# Editing a nanobody against a 2'-5' RNA ligase

The nanobody covered a largely helical surface of a 2'-5' RNA ligase from an uncultured Gammaproteobacteria bacterium, where exposed hydrophobic side chains lay among charged ones. All structures were modelled, so every effect on binding is a prediction and not a measurement.

Target: MNNTPKSFYVLYPKDKKIKDTLNAIKILSDNSQRTAAHITVRGPYSKKLTKSIVDAYSKDIANTSLHFSEVANFFDCGQNTVFFKCDDNEKLRKIWKKKGYKDFKPHITLYNGTDEVFAKKLFERLQQNFKSFDFKVDRLSFLESKSSDDMDFYRPKIETRLG

Starting nanobody: QVQLVETGGGLVQAGGSLRLSCATSGFDFERSLLGWYRQAPGKERELVASIVSEEYIIYADSVKGRFTISRDNAKNTISLEMNSLKPDDTAVYYCNIVPISNPRLRNWGQGTQVTVSS

Structure prediction before any mutation:
């Protein structure tokens, strides 16, 4: 059992309507995972970034508008994952390093589970109803979890706002 | 006290129309995910339509172009206008509300039967 805390650095949207819309879509997409909609930009890693690095990244990314023009999946990689794909963005490239990824692939995960049939139906429904949107970044937020399954909308994660 | 009450179900001939209504109270209606689901005998409950936001409405593929979901914020009411009804639309229809800030407070109505005869 791995008890080492894991550190995530995530982006949340500034606009309340976009935040509520994305969270509603995520609620419709995944009954089993209850994290607020976010873009993971770094982690999960065991070590935290220094305050000076976090402050620099926060300044670089603050008020940046990220564009989302596509619903995508990882079905060809054998994962039942459905997500909104973030379009390329130069400022985000400077800070984005999600564990397990070689290429720049920022995204908002909507579903990641074991039900292949559900995932495919979900992808089709989202794709057919998709409208592109802008995600204006509020801040780089720090999340800390005691285990990999602590991601929850309203369940405790140690969350510290970063400046 | 949280309440959802569906009305407007009934028996209708194929090709006909019905309008379902769901009166809600005790919710943060404006910051909630609003939807209609249906469950036919022997099948799982399925999404029919959902108002995700003012600009983002989802329909099941089987009802697109025939059904329209709407909301009335002044009356805290969710409606489903159903046109060109088919026998395959026969089901119990449920309204659903999920407060976005606390999805654990999601709630279902008791359901209203829609029966479409051929």
């Amino acid at each position: 059992m791995n008890n080492t805390p894991k550190s995530f650095y995530v982006l949340y949207p500034k606009d309340k309507k976009i935040k509520d819309t994305l969270n509603a879509i995520k609620i419709l997409s995944d009954n089993s995972q209850r994290t607020a909609a976010h873009i993971t930009v770094r982690g999960p890693y065991s070590k935290k970034l220094t305050k000076s690095i976090v402050d620099a990244y926060s300044k670089d990314i603050a008020n940046t508008s990220l564009h989302f023009s596509e619903v995508a999946n990882f079905f060809d990689c054998g994962q039942n994952t459905v997500f909104f794909k973030c379009d390329d963005n130069e400022k985000l490239r400077k800070i984005w390093k999600k564990k397990g990824y070689k290429d720049f692939k920022p995204h908002i995960t909507l579903y990641n589970g074991t039900d292949e049939v559900f995932a495919k139906k979900l992808f089709e429904r989202l794709q057919q109803n998709f409208k592109s949107f802008d995600f204006k970044v509020d801040r780089l937020s720090f999340l800390e979890s005691k285990s990999s399954d602590d991601m929850d909308f309203y369940r405790p994660k140690i969350e510290t706002r970063l400046g | 006290q949280v309440q959802l009450v569906e009305t407007g179900g009934g028996l209708v001939q194929a090709g006909g129309s019905l309008r379902l209504s769901c009166a809600t109270s005790g919710f943060d209606f404006e910051r909630s995910l609003l939807g209609w689901y249906r469950q036919a005998p022997g099948k799982e409950r399925e999404l029919v339509a959902s108002i995700v936001s003012e600009e983002y409405i989802i329909y099941a593929d089987s009802v697109k172009g025939r059904f329209t979901i709407s909301r009335d914020n002044a009356k805290n009411t969710i409606s489903l206008e159903m046109n060109s009804l088919k026998p395959d639309d026969t089901a119990v229809y449920y309204c659903n509300i999920v407060p976005i800030s606390n999805p654990r407070l999601r709630n279902w109505g008791q359901g209203t039967q829609v029966t479409v005869s051929s």

Numbering is sequential along each chain, without an antibody scheme. Residues belong to the nanobody unless marked as the target's.

## E to Y at position 55, P to I at 103, R to D at 106

E55 in CDR2 made a backbone hydrogen bond to target K131. In CDR3, P103 packed against target I27, F153 and Y154, while R106 grazed target I27 and N31. These edits seemed strongly unfavorable to predicted binding. The candidate could not be placed reliably, leaving the cause unresolved.

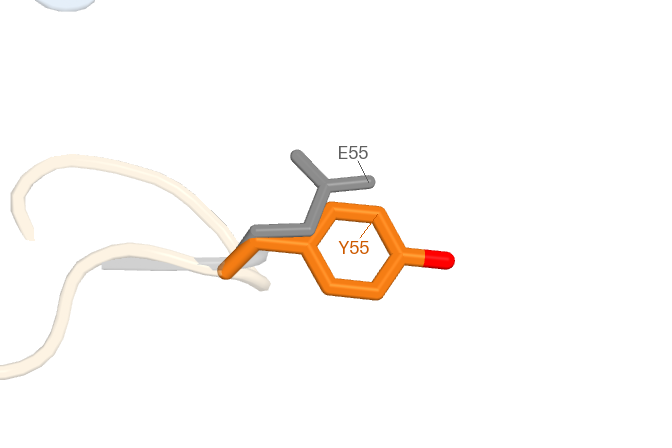
E to Y at position 55, overlaid on the earlier pose (old side chain gray, new orange), with no target residue, otherwise blue, near enough to draw. Throughout, dashed lines are the polar contacts of just the one model drawn; a bond that most other predictions lack is treated as absent in the text.

## S to T at position 53, E to N at 54, Y to T at 59

In CDR2, S53 brushed target T21, E54 brushed target K17, and Y59 had no stable contact. Relative to the starting design, predicted affinity fell. T53 and N54 made no lasting contacts and T59 only grazed target N129. Y56 lost its packing on that residue, which may have contributed.

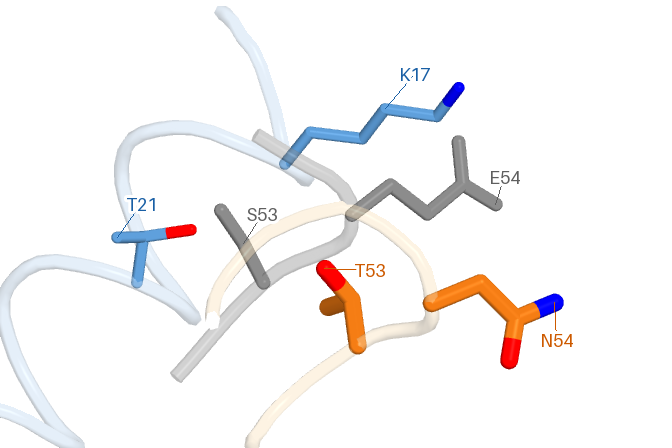
S to T at position 53 and E to N at 54, with target K17 and T21.

## I to L at position 100

I100 in CDR3 rested on target D20 and A24. The modelled interface was likely better with leucine, and this candidate became the best design so far. The same two partners remained, so the contacts did not explain the gain.

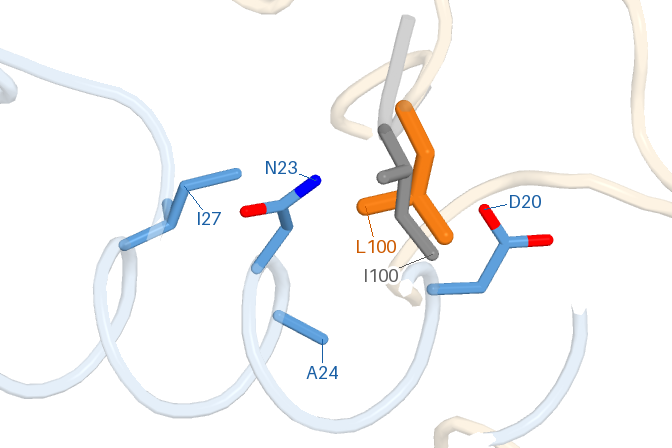
I to L at position 100, with target D20, N23, A24 and I27.

## R to E at position 104

R104 in CDR3 lay near the similarly charged target R155. Reversing its charge appeared unfavorable to predicted binding. E104 found no stable partner, and packing was lost between R31 and target K16 and between P103 and target F153. Those losses may have outweighed any relief from repulsion.

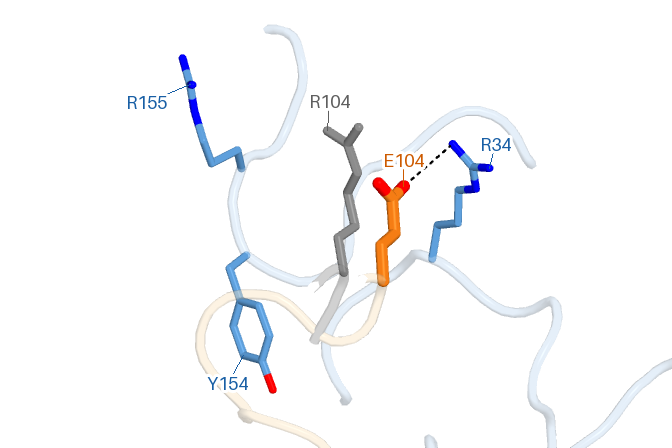
R to E at position 104, with target R34, Y154 and R155.

## E to G at position 30, Y to W at 56, I to N at 57

E30 in CDR1 had no stable contact; in CDR2, Y56 packed on target I25 and I57 grazed target N129. Predicted affinity rose, and all three edits were carried forward.

W56 packed against target T21, I25, F130, K131 and F133 and hydrogen-bonded to the backbone of target N129, while G30 and N57 remained peripheral. Framework L47 gained packing on target L28 and R125, and S53 on target T21. The larger indole ring plausibly filled this partly aromatic patch better, although the edit was not tested alone.

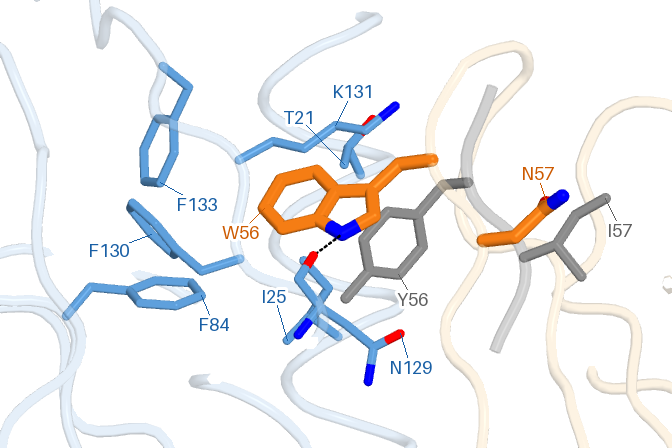
Y to W at position 56 and I to N at 57, with target T21, I25, F84, N129, F130, K131 and F133.

## L to M at position 100, P to I at 103

L100 lay on target D20 and A24, and P103 on target I27, F153 and Y154. The modelled interface was likely worse than that of the best design so far. M100 shifted to target N23 and A24, I103 kept only target I27, and V98 lost that residue. Proline's rigid ring may have held CDR3 against the aromatic pair, but either edit could be responsible.

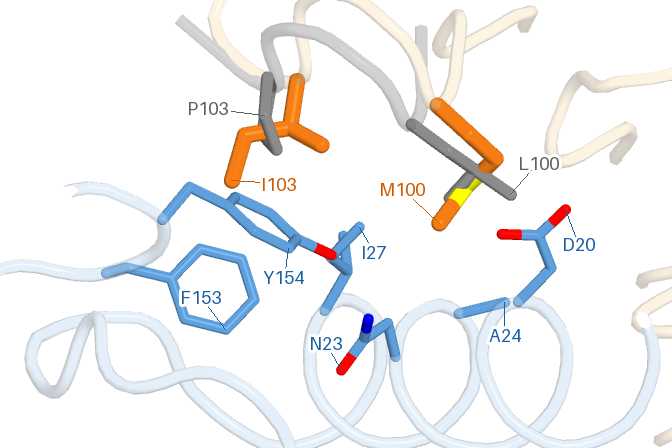
L to M at position 100 and P to I at 103, with target D20, N23, A24, I27, F153 and Y154.

## S to V at position 53

S53 packed against target T21. Valine seemed highly detrimental to predicted binding. Yet contacts increased: V53 reached target D20 as well as T21, and V52 gained target T21. A branched, nonpolar side chain may have crowded the helix or shielded the aspartate from water.

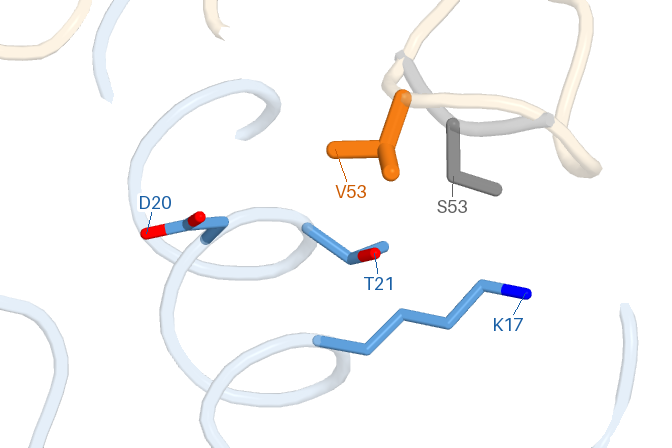
S to V at position 53, with target K17, D20 and T21.

## L to F at position 33, Y to E at 59

L33 in CDR1 sat on target A24, I27 and L28, and Y59 now made a backbone hydrogen bond to target N129. Predicted affinity dropped sharply. F33 kept the same partners, but E59 merely brushed target R125. Despite gains by W56 and R104, packing was lost at L47, S50 and V52. The ring may have wedged the surfaces apart, though the lost hydrogen bond could also matter.

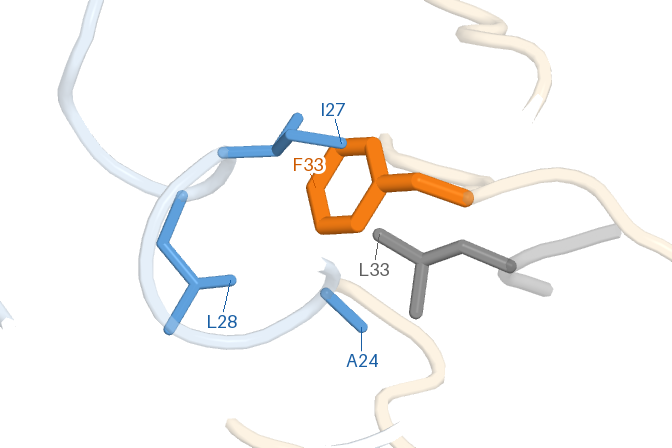
L to F at position 33, with target A24, I27 and L28.

## S to A at position 53, E to D at 55

S53 rested on target T21, and the backbone of E55 bonded to target K131. The modelled interface was likely better, making this candidate the best design so far. Both contacts persisted, and I58 gained packing on target L28. Smaller side chains may have let CDR2 settle closer, but neither edit was isolated.

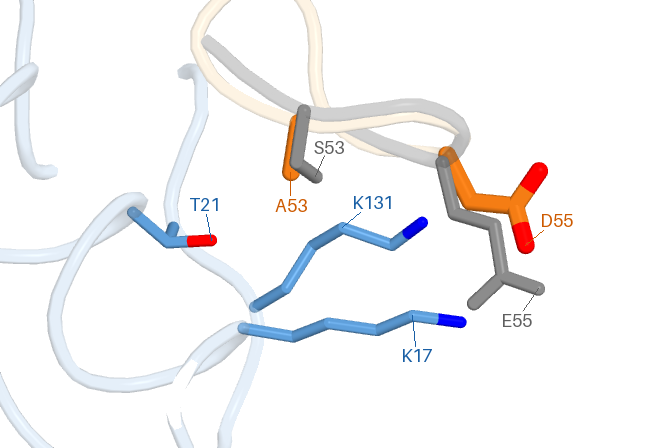
S to A at position 53 and E to D at 55, with target K17, T21 and K131.

## Y to I at position 59, N to P at 102, R to S at 104

Y59 had its backbone bond to target N129, whereas N102 and R104 in CDR3 lacked stable contacts. The combination appeared strongly unfavorable to predicted binding. The nanobody shifted, I59 bonded through its backbone to target R125 instead, and L47, V52 and A53 lost packing. P102 and S104 stayed out of contact, although proline could have reshaped the loop.

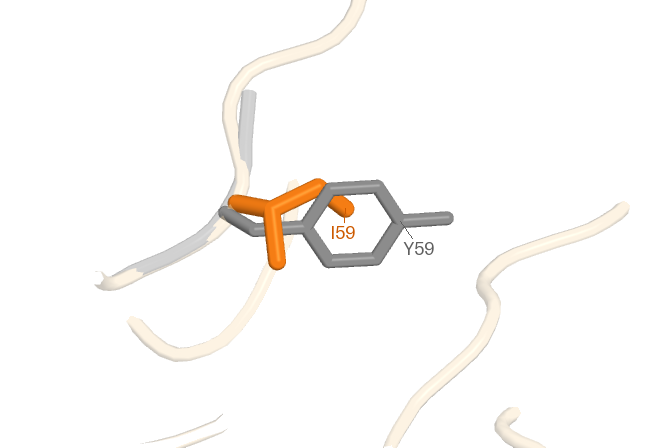
Y to I at position 59, with the old binder overlaid on the new pose and no target residue near enough to draw.

## L to I at position 100

L100 packed on target D20 and A24 and by now made a backbone hydrogen bond to target Y154. Restoring isoleucine left predicted affinity essentially unchanged, and leucine was retained. I100 kept the packing without the bond, suggesting that leucine's earlier advantage depended on the surrounding sequence.

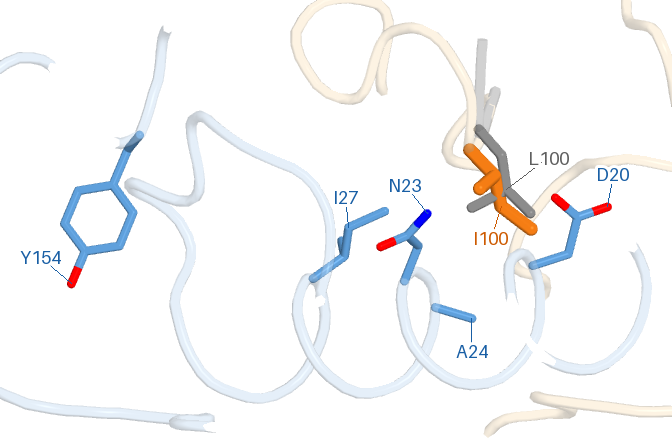
L to I at position 100, with target D20, N23, A24, I27 and Y154.

## I to Y at position 58

I58 in CDR2 packed against target L28, R125 and N129. With tyrosine, the modelled interface was likely much worse. Y58 only skimmed target K121 and R125. E54 gained a salt bridge to target K17 and W56 changed some partners, but L47 lost target R125 and D55 lost its hydrogen bond. The ring was probably too large for isoleucine's place.

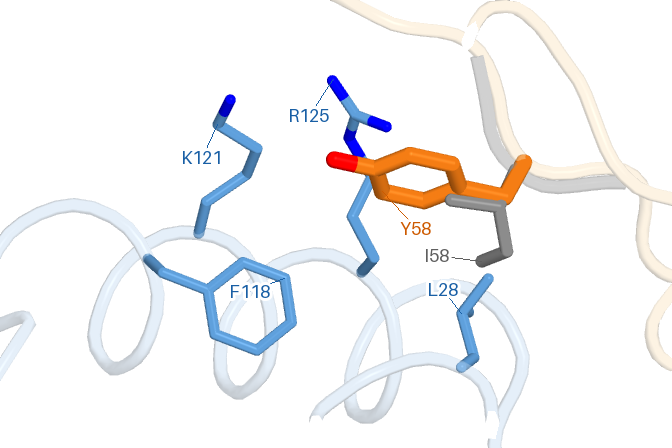
I to Y at position 58, with the old binder overlaid on the new pose, and target L28, F118, K121 and R125.

## L to Y at position 33, L to M at 100

L33 covered target A24, I27 and L28; L100 contacted target D20, A24 and Y154. The pair seemed very unfavorable to predicted binding. Y33 reached target N23 and hydrogen-bonded to target Y154 but left target L28, while M100 kept only target D20. The new bond apparently could not repay the lost hydrophobic packing.

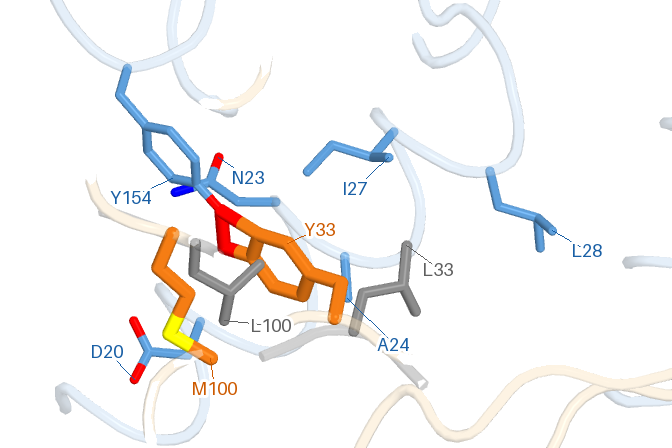
L to Y at position 33 and L to M at 100, with target D20, N23, A24, I27, L28 and Y154.

## L to G at position 100

L100 supplied packing on target D20 and A24 and a backbone bond to target Y154. Glycine lowered predicted affinity greatly. No reliable pose emerged, perhaps because removing the side chain both uncovered the helix and loosened CDR3.

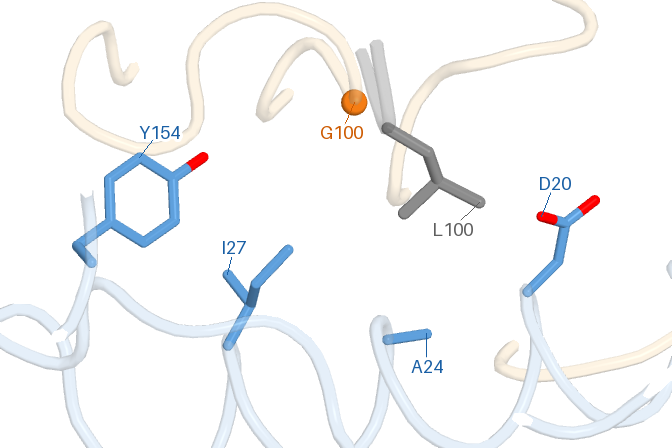
L to G at position 100, with target D20, A24, I27 and Y154.

## R to L at position 31

R31 in CDR1 formed a salt bridge with target D20 and packed on target K16 despite their shared charge. The modelled interface was likely far worse with leucine. L31 scarcely reached target K16, and L33, S50 and I58 lost packing, although R106 gained a hydrogen bond. The salt bridge had probably anchored this edge.

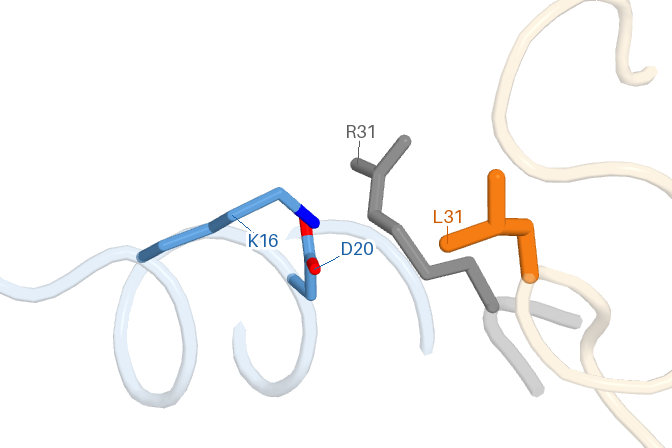
R to L at position 31, with target K16 and D20.

## D to Y at position 55

D55 bonded through its backbone to target K131. Tyrosine appeared unfavorable to predicted binding. The bond survived, so the contacts offered no explanation. An acidic side chain may simply suit the neighboring lysine better.

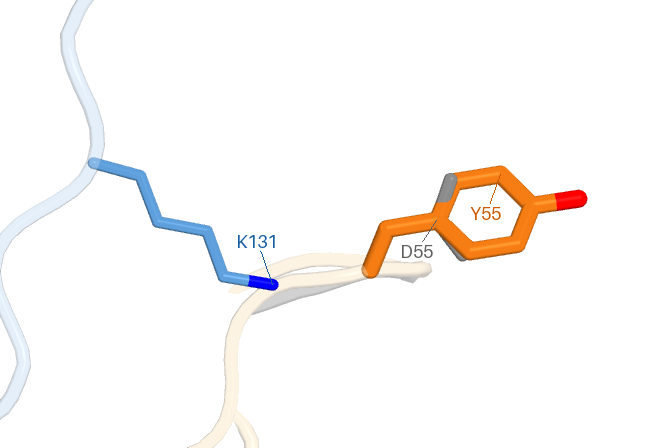
D to Y at position 55, with target K131.

## L to N at position 33, V to L at 52, L to A at 100

All three original residues packed on target A24, with L33 also on target I27 and L28, V52 in CDR2 on target I25, and L100 on target D20. Predicted affinity fell steeply. The candidate had no dependable pose. Introducing a polar group and changing two side-chain sizes probably disrupted this hydrophobic cluster, though no single edit could be blamed.

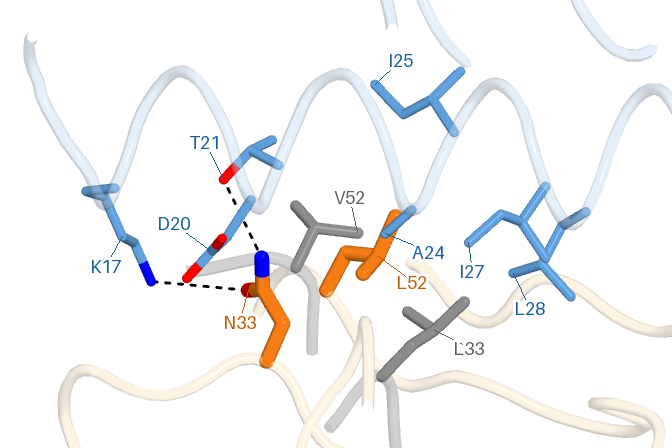
L to N at position 33 and V to L at 52, with target K17, D20, T21, A24, I25, I27 and L28.

## The overall best design

Final nanobody: QVQLVETGGGLVQAGGSLRLSCATSGFDFGRSLLGWYRQAPGKERELVASIVAEDWNIYADSVKGRFTISRDNAKNTISLEMNSLKPDDTAVYYCNIVPLSNPRLRNWGQGTQVTVSS

This design combined E to G at position 30, S to A at 53, E to D at 55, Y to W at 56, I to N at 57 and I to L at 100. It was predicted to bind far better than the start, with a confidently modelled interface.

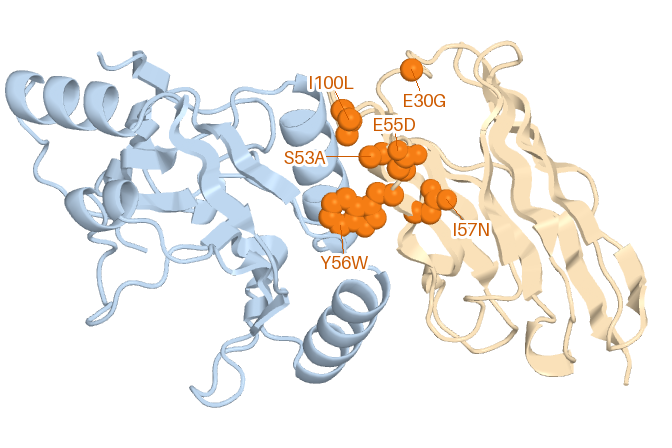
The final complex, with the target pale blue, the nanobody pale orange and side chains differing from the start as orange spheres.

## What the target wants from a binder

The predictions favored medium-sized aliphatic side chains over target A24, I25, I27 and L28: L33, V52, I58 and leucine or isoleucine at 100, supported by L47 and V98. They also favored R31 opposite target D20 and a small residue at 53 against target T21. An acidic residue suited position 55, beside target K131. Tryptophan at 56, against target F130 and F133, and proline at 103, against target F153 and Y154, were favored on evidence from combined edits, as was keeping Y59.

The predictions argued against tyrosine at 55 or 58, valine at 53, glycine at 100, leucine at 31 and glutamate at 104. Aromatic or polar residues at 33 and methionine at 100 also fared poorly, though only alongside other edits. Added bulk or a new polar contact generally did not help where it displaced existing packing.